Antibody variants against a glutaredoxin-like domain from Pseudomonadota

Target: MMKVDPAIDLVVYGREACHLCEQMVQALKQHQSRLSFDFQVIDIDTDSQLVSRYNDKVPVLMSLSGQKEICRYYLDTSALDDYLASFR

Starting heavy and light chains, each numbered sequentially: VH: QVQLQESGPGLVKPSETLSLTCTVSGGSISKRKFLWGWIRQPPGKGLEWIGSIDYSGSTNYNPSLKSRVTISVDTSKNQFSLKMNSMTAADTAVYYCARFINPDLRVTGSGGQYMVHYWGQGTLVTVSS VL: QSALTQPPSVSGAPGQRVAISCTGSSANIGAGNYVHWYQQLPRTAPKLLIYGNVFRKSGVPDRFSGSQSGTSASLVITGLQPEDEADYFCQSWDNSLSGVVFGTGTKVTVL

Predicted structure:
Amino acid sequence: MMKVDPAIDLVVYGREACHLCEQMVQALKQHQSRLSFDFQVIDIDTDSQLVSRYNDKVPVLMSLSGQKEICRYYLDTSALDDYLASFR
Amino acid sequence: QVQLQESGPGLVKPSETLSLTCTVSGGSISKRKFLWGWIRQPPGKGLEWIGSIDYSGSTNYNPSLKSRVTISVDTSKNQFSLKMNSMTAADTAVYYCARFINPDLRVTGSGGQYMVHYWGQGTLVTVSS
Amino acid sequence: QSALTQPPSVSGAPGQRVAISCTGSSANIGAGNYVHWYQQLPRTAPKLLIYGNVFRKSGVPDRFSGSQSGTSASLVITGLQPEDEADYFCQSWDNSLSGVVFGTGTKVTVL
Repeated sequence: MMKVDPAIDLVVYGREACHLCEQMVQALKQHQSRLSFDFQVIDIDTDSQLVSRYNDKVPVLMSLSGQKEICRYYLDTSALDDYLASFR
Repeated sequence: QVQLQESGPGLVKPSETLSLTCTVSGGSISKRKFLWGWIRQPPGKGLEWIGSIDYSGSTNYNPSLKSRVTISVDTSKNQFSLKMNSMTAADTAVYYCARFINPDLRVTGSGGQYMVHYWGQGTLVTVSS
Repeated sequence: QSALTQPPSVSGAPGQRVAISCTGSSANIGAGNYVHWYQQLPRTAPKLLIYGNVFRKSGVPDRFSGSQSGTSASLVITGLQPEDEADYFCQSWDNSLSGVVFGTGTKVTVL
């Protein structure tokens, strides 16, 4: 994958009323002030297989193109920066 | 598993009012997360959004239909309904009830990101004298 | 404008690639609103296929993919199968209508 784009490649899987989900999203927004990227925040309750897979184990930051988890529960900025660097 | 089932007459005379009900099973109509609404499809044609209603009774309607459409909710029966006045032959269509959900937890503040999560089976309504 | 524009039909042989465009405006797709895709088999209700521009609904084969750029979106089917013959609709939210807008629909024919 040569670039992150314009289809948003980073996704946070989360749930309503999830304190850790809110914290991860705020950390991502804060990190956007330093590096250019976009992300989506998808409610796992929209899809029964997402619920089955993640349930209480949210949030999870995923790369869609790599089909891999970058981190879960708390933002790992080193893992995120490594991911973003792989497209430069 | 949430299921939606339309009920109502399959034949309506011109100028009369269509009245359809959607019965929701396997889930509650009262949750803030969802919109409930109606979509129609004339035979061999595309999909047209009619309107939606939320848990609080707040509605949005397709502007082209707004003057003759009313959507309402009955939480005690776990149902919502469509009334459409002044039916004409152009209103002949399959009518679907639907549940809409926003899959994005982070709304940007303008507009919804709603998708149709569940569709009813659809009911054909023919307008004929 | 009350509809997203799609080609009326596309066709391909089994195993081939077809693409379906969905063109909107600054009031919907161009405003950054998601595009969702539905498959409608003959005489059945539509079903969700792709949501949030790119996410496959559980159970949808990975030969279906979605993308979005500017005021347009695309659904791509690779490795086309006979069972993919159906009508496909895109859908977004229109800020000027404060409501849902569907695409005009595309019939996919498998040759």

All structures and binding changes here are computer predictions, not measurements.

1. Q: Heavy Leu105 lies against target Gly14–Glu16 and Val41–Asp43, and light Tyr34 hydrogen-bonds to target Gln40. After heavy Leu105→Val + light Tyr34→Ser, does predicted binding go down? A: Yes, sharply, and no reliable pose emerges. Both shorter side chains may fall short of their partners. The starting design remains the parent sequence.

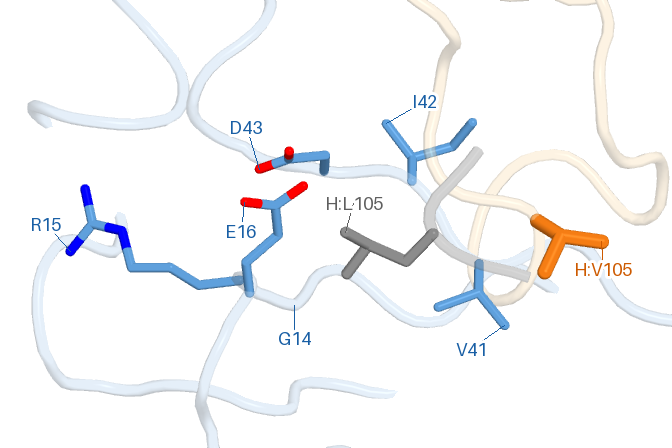
Heavy Leu105→Val on the parent's pose near target Gly14–Glu16 and Val41–Asp43, with the old side chain gray, the new orange and the target blue. These views use one predicted model apiece and draw its polar contacts as dashes; only those that persist from model to model count as bonds in the text.

2. Q: Heavy Lys33 forms a salt bridge with target Asp43, heavy Pro103 bonds to Asp43 backbone to backbone, and light Tyr34 meets target Gln40. Is heavy Lys33→Asp + heavy Pro103→Ile + light Tyr34→Trp expected to enhance or reduce affinity? A: It is expected to reduce it greatly, leaving placement uncertain. Facing Asp43 with another acid may contribute.

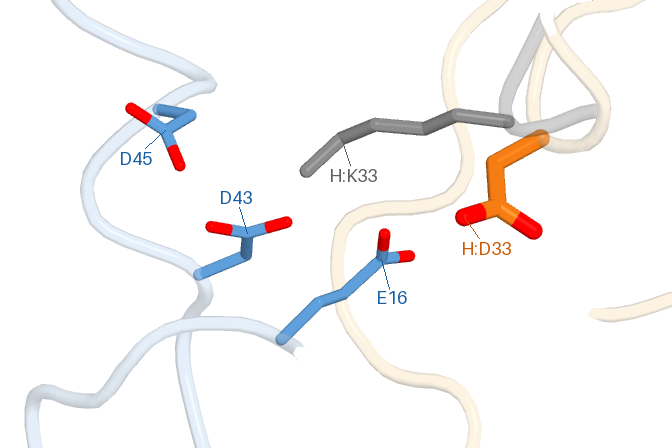
Heavy Lys33→Asp on the parent's pose near target Glu16, Asp43 and Asp45.

3. Q: Heavy Arg106 rests on target Val41, and light Ser58 hydrogen-bonds to target Asp47. Is heavy Arg106→Tyr + light Ser58→Asn a stronger predicted binder than the parent sequence? A: No, much weaker, with no dependable pose. Losing a positive charge near target Glu16, or serine's compact hydroxyl, could be responsible.

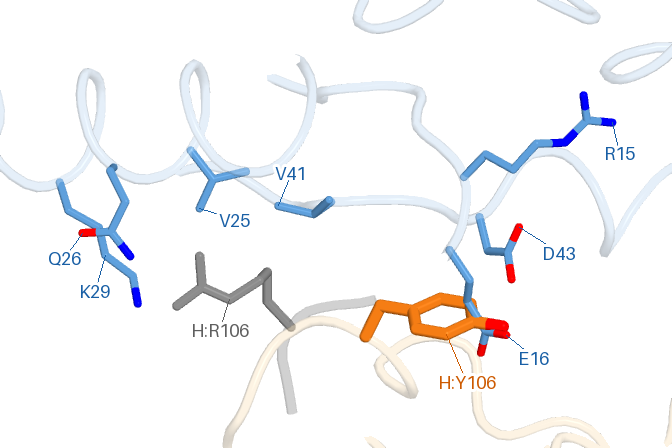
Heavy Arg106→Tyr on the parent's pose near target Glu16, Val25 and Val41.

4. Q: Heavy Asn102 grazes target Thr46, while heavy Leu105 shares a backbone hydrogen bond with target Val41. Could heavy Asn102→Glu + heavy Leu105→Ile boost binding? A: No, predicted binding falls steeply and the fit is unresolved. Isoleucine, like valine, branches next to the backbone and might distort this bond. Glutamate also adds charge against an acidic surface.

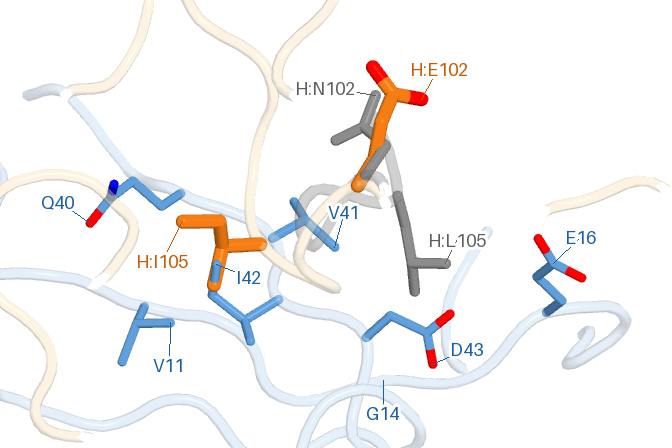
Heavy Asn102→Glu + heavy Leu105→Ile on the parent's pose near target Glu16, Val41 and Asp43.

5. Q: Heavy Arg106 touches target Val41, and light Tyr34 touches target Gln40. Light Tyr51 skims target Ile42 and Leu50, while light Phe55 covers target Val11, Ile42 and Leu64. Which way does predicted affinity move with heavy Arg106→Leu + light Tyr34→Lys + light Tyr51→Arg + light Phe55→Tyr? A: Far downward, without a trustworthy pose. Polar groups at light 51 and 55 probably suit this hydrophobic patch poorly.

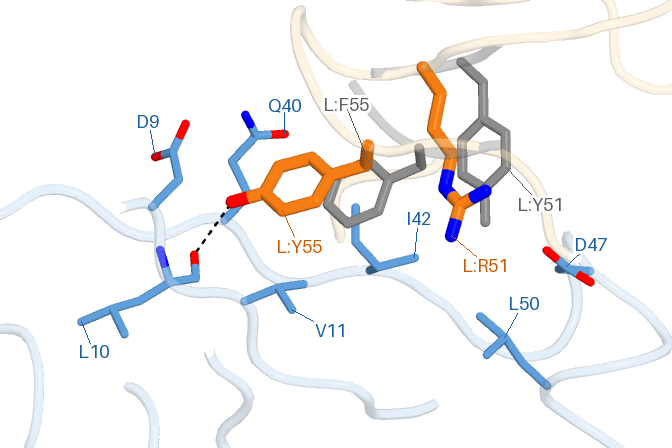
Light Tyr51→Arg + light Phe55→Tyr near target Val11, Ile42 and Leu50.

6. Q: Heavy Asn102 and light Tyr51 both brush target Thr46, and the tyrosine also reaches target Asp47. After heavy Asn102→Asp + light Tyr51→Phe, does modelled binding drop? A: Yes, heavily, and docking becomes uncertain. Such faint contacts explain little, though an added acid or a missing hydroxyl could matter near these target aspartates.

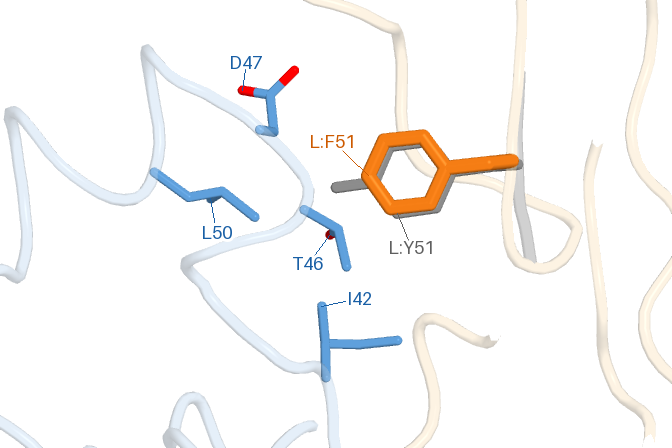
Light Tyr51→Phe near target Ile42, Thr46, Asp47 and Leu50.

7. Q: Heavy Tyr114 has no lasting contact, heavy His117 hydrogen-bonds to the backbone of target Thr46, and light Arg56 grazes target Asp47. Is heavy Tyr114→Asn + heavy His117→Asn + light Arg56→Gln expected to help or hurt affinity? A: It is expected to hurt badly, and no clear arrangement appears. Removing two rings may unsettle the heavy CDR3 loop, and a positive charge also goes.

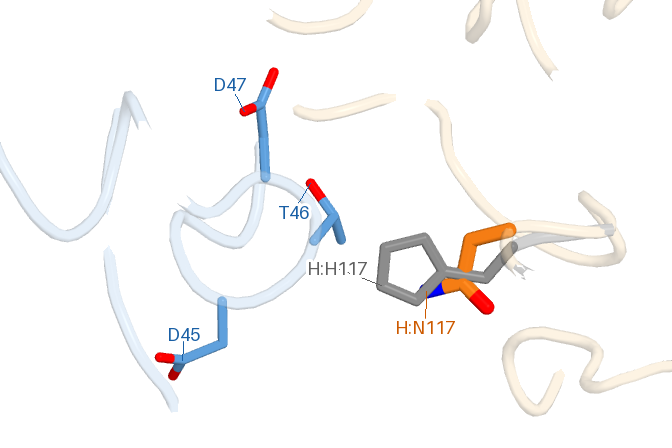
Heavy His117→Asn on the parent's pose near target Asp45, Thr46 and Asp47.

8. Q: Heavy Lys33 pairs with target Asp43, and light Phe55 sits on target Val11, Ile42 and Leu64. Is heavy Lys33→His + light Phe55→Trp predicted to outbind the parent sequence? A: No, it is far weaker and cannot be placed reliably. Tryptophan may overfill the patch, while mostly neutral histidine is a poor salt-bridge partner.

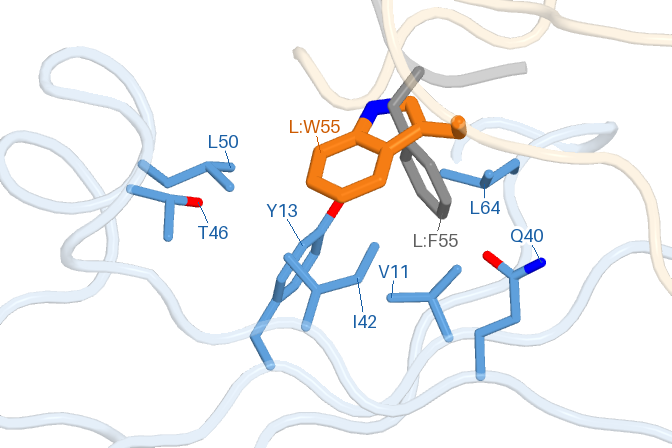
Light Phe55→Trp near target Val11, Tyr13, Ile42 and Leu64.

9. Q: Heavy Ile101 leans on target Thr46, and the backbone of light Gly52 bonds to target Gln40. Could heavy Ile101→Phe + light Gly52→Arg improve binding? A: No, the prediction is a large loss with no settled pose. Either bulky replacement could crowd a close approach.

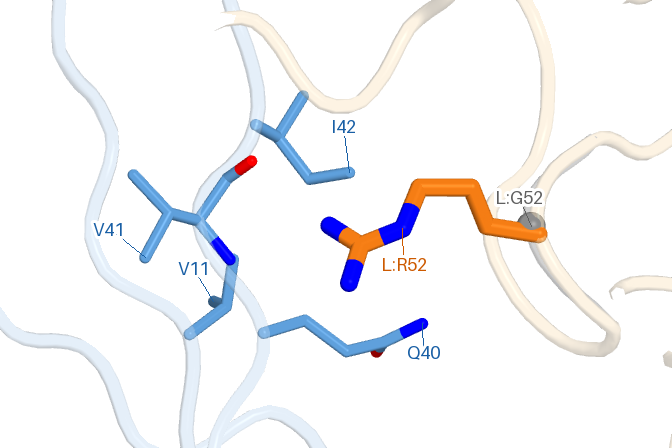
Light Gly52→Arg on the parent's pose near target Val11, Gln40 and Ile42.

10. Q: Heavy Asp104 just reaches target Val41, while heavy Leu105 spans target Gly14–Glu16 and Val41–Asp43. Where does predicted affinity go with heavy Asp104→Gln + heavy Leu105→Gly? A: Upward, so this becomes the parent sequence. Both new residues touch the target only lightly, and leucine's packing disappears. Heavy Lys33 gains a salt bridge to target Asp45, heavy Ile101 moves from target Thr46 to Asp45, and the heavy Arg106 backbone bonds to target Glu16. Removing an acid near target Asp43 may help, as may glycine's flexibility, but neither is tested alone.

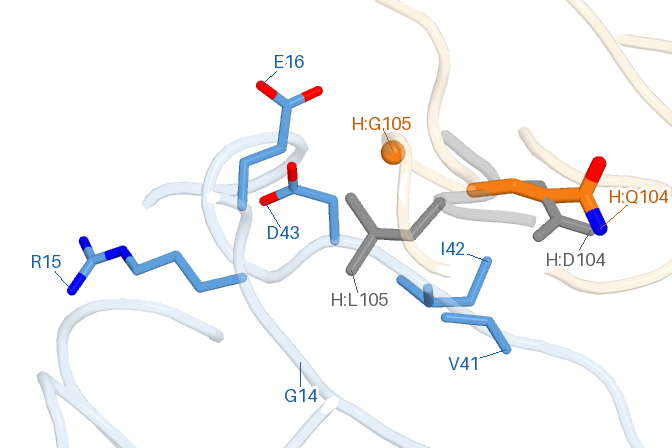
Heavy Asp104→Gln + heavy Leu105→Gly near target Glu16, Val41 and Asp43.

11. Q: Heavy Ile101 now contacts target Asp45, heavy Gln104 brushes target Val41 and Asp43, and heavy His117 holds target Thr46. After heavy Ile101→Gln + heavy Gln104→Met + heavy His117→Ala, does computed binding decline? A: Yes, greatly, with the pose in doubt. Packing around target Asp45 and Thr46 probably suffers.

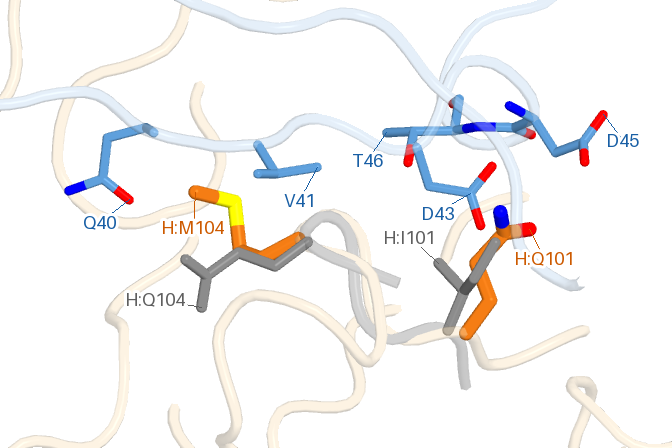
Heavy Ile101→Gln + heavy Gln104→Met near target Asp43, Asp45 and Thr46.

12. Q: Heavy Ile101 meets target Asp45, heavy Pro103 and Gly105 adjoin target Asp43, and heavy Val107 rests on target Cys21 and Val25. Is heavy Ile101→Lys + heavy Pro103→Gly + heavy Gly105→Lys + heavy Val107→Phe expected to raise or lower affinity? A: To lower it markedly, leaving no convincing complex. Added positive charge does not suffice, perhaps because the loop loses proline's rigidity and gains bulk.

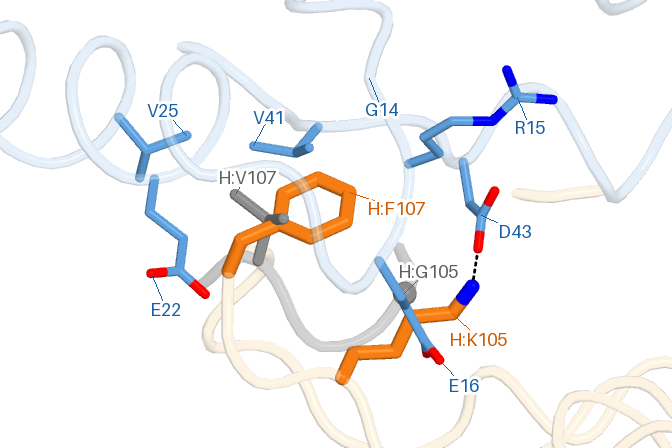
Heavy Gly105→Lys + heavy Val107→Phe near target Glu16, Val25 and Asp43.

13. Q: Heavy Pro103 bonds to target Asp43, light Tyr34 bonds to target Gln40, and light Tyr51 lies on target Ile42 and Thr46. Is heavy Pro103→Gly + light Tyr34→Met + light Tyr51→Arg a stronger predicted binder than the parent sequence? A: No, far weaker, with no firm placement. Three rings give way to flexible residues, plausibly blurring the binding surface.

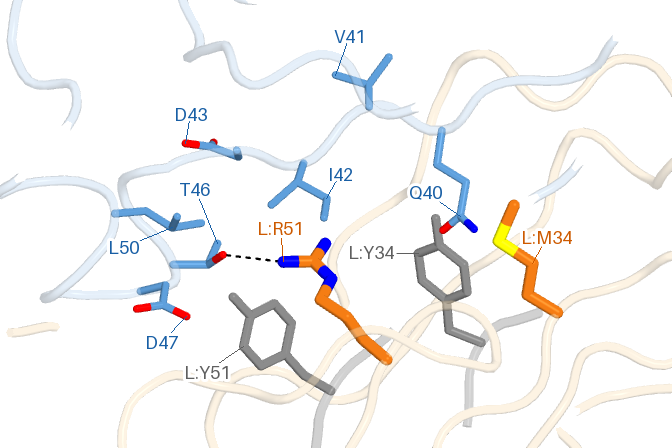
Light Tyr34→Met + light Tyr51→Arg near target Gln40, Ile42 and Thr46.

14. Q: Heavy Lys33 bridges to target Asp43 and Asp45, heavy Asn102 skims Asp43, and light Lys57 and Ser58 engage target Asp47. Could heavy Lys33→Met + heavy Asn102→Tyr + light Lys57→Leu + light Ser58→Tyr strengthen binding? A: No, modelled binding collapses and the orientation is unclear. Losing both lysines' salt bridges at once is a likely contributor.

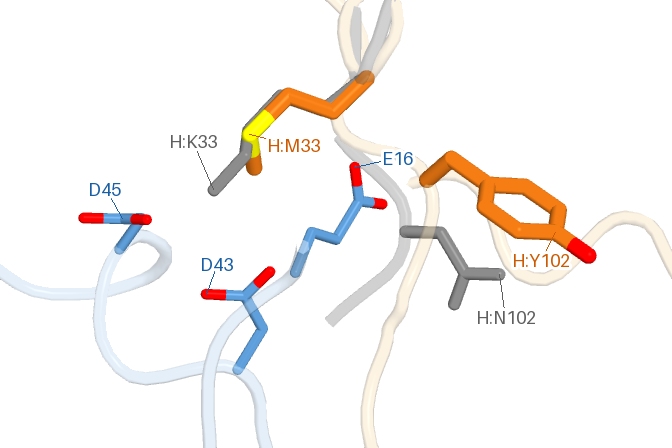
Heavy Lys33→Met + heavy Asn102→Tyr on the parent's pose near target Glu16, Asp43 and Asp45.

15. Q: Heavy Pro103 meets target Asp43, while light Tyr34, Phe55 and Ser58 meet target Gln40, Ile42 and Asp47, respectively. Which way does predicted affinity move with heavy Pro103→Phe + light Tyr34→Phe + light Phe55→Leu + light Ser58→Thr? A: Steeply downward, with no credible pose. Losing the proline or tyrosine's hydroxyl could explain it, so leucine itself may be harmless.

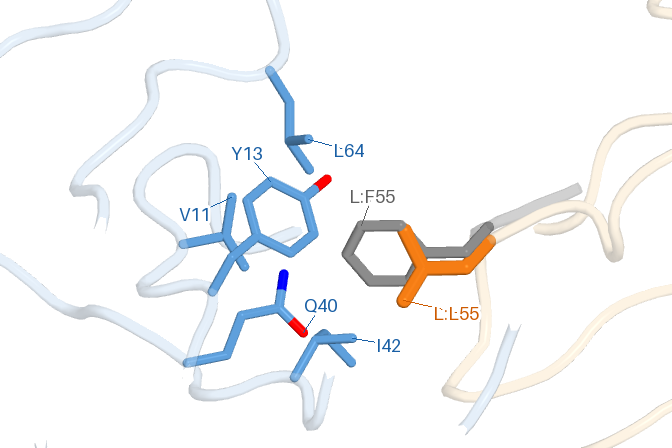
Light Phe55→Leu on the parent's pose near target Val11, Ile42 and Leu64.

16. Q: Heavy Gly105 grazes target Glu16 and Asp43, heavy Gly112 makes no steady contact, and light Gly52 brushes target Gln40. After heavy Gly105→Leu + heavy Gly112→His + light Gly52→Ser, does predicted binding go down? A: No, it goes up, making this the parent sequence. The pose shifts, and leucine recovers most of its packing and its backbone bond to target Val41. The light Ser52 backbone and heavy Gln104 both bond to Gln40, while heavy His112 stays clear of the target. These gains seem to outweigh heavy Lys33 losing both salt bridges, and they suggest that variant 10 owed more to glutamine than to glycine.

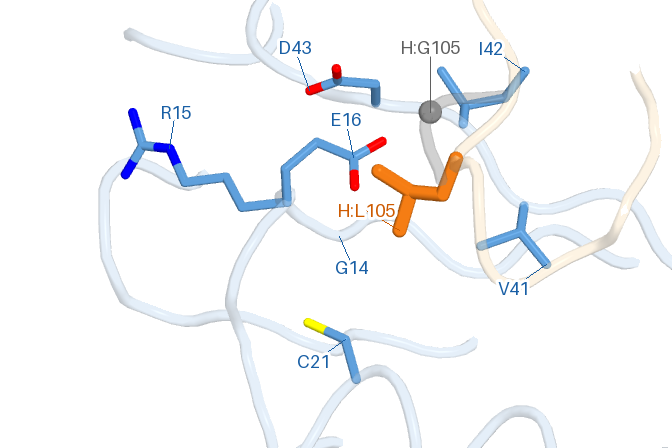
Heavy Gly105→Leu near target Gly14–Glu16 and Val41–Asp43.

17. Q: Heavy Val107 contacts target Glu22 and Val25, and light Phe55 covers target Val11, Tyr13, Gln40, Ile42 and Leu64. Heavy Gly111 and light Asn95 have no lasting contacts. Is heavy Val107→Thr + heavy Gly111→Ser + light Phe55→Ile + light Asn95→Ser expected to enhance or reduce affinity? A: It is expected to enhance it, and all four mutations are kept. Isoleucine retains Ile42 and Leu64, threonine just reaches target Glu16, and neither serine engages. Heavy Thr108 settles on Val25 and light Val54 on target Asp9, while heavy His117 loses its hydrogen bond. A smaller hydrophobe may let the light chain sit closer, though no single mutation can be credited.

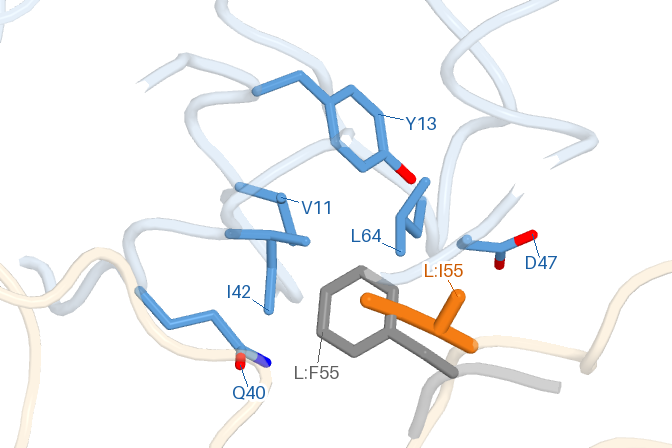
Light Phe55→Ile near target Val11, Tyr13, Ile42 and Leu64.

Variant 17 is the best overall, with a confident modelled interface and much better predicted binding than the start. It carries heavy Asp104→Gln, Val107→Thr, Gly111→Ser and Gly112→His, and light Gly52→Ser, Phe55→Ile and Asn95→Ser.

Final sequences: VH: QVQLQESGPGLVKPSETLSLTCTVSGGSISKRKFLWGWIRQPPGKGLEWIGSIDYSGSTNYNPSLKSRVTISVDTSKNQFSLKMNSMTAADTAVYYCARFINPQLRTTGSSHQYMVHYWGQGTLVTVSS VL: QSALTQPPSVSGAPGQRVAISCTGSSANIGAGNYVHWYQQLPRTAPKLLIYSNVIRKSGVPDRFSGSQSGTSASLVITGLQPEDEADYFCQSWDSSLSGVVFGTGTKVTVL

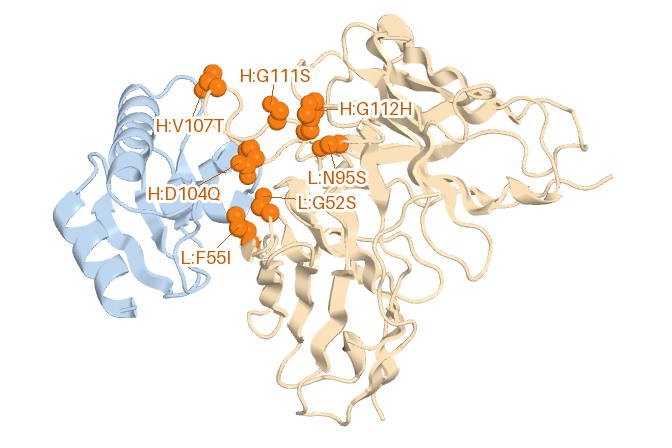
The final complex, with the target pale blue, the binder pale orange and side chains that differ from the start as orange spheres.

The predictions favor a heavy CDR3 that grips the target's strand, with Pro103 and Leu105 making backbone bonds to target Asp43 and Val41. Beside them, heavy Arg106 supplies a positive charge for target Glu16, heavy Ile101 packs against target Thr46, and heavy Thr108 against target Val25.

Target Gln40 appears to want neutral hydrogen-bonding partners, heavy Gln104 and a small light Ser52, with light Tyr34 alongside. Target Ile42 and Leu64 suit compact hydrophobes, light Ile55 on both and light Val54 on Leu64. Light Tyr51 offers a hydrogen bond to target Asp47, and light Ser58 fits against target Gln49.

Since mutations always come in groups, the cautions are inferences. The predictions favor avoiding acids at heavy 33, 102 and 104, valine or isoleucine at heavy 105, bulk at light 52 and 55, and replacement of heavy Pro103 or the two light-chain tyrosines at 34 and 51.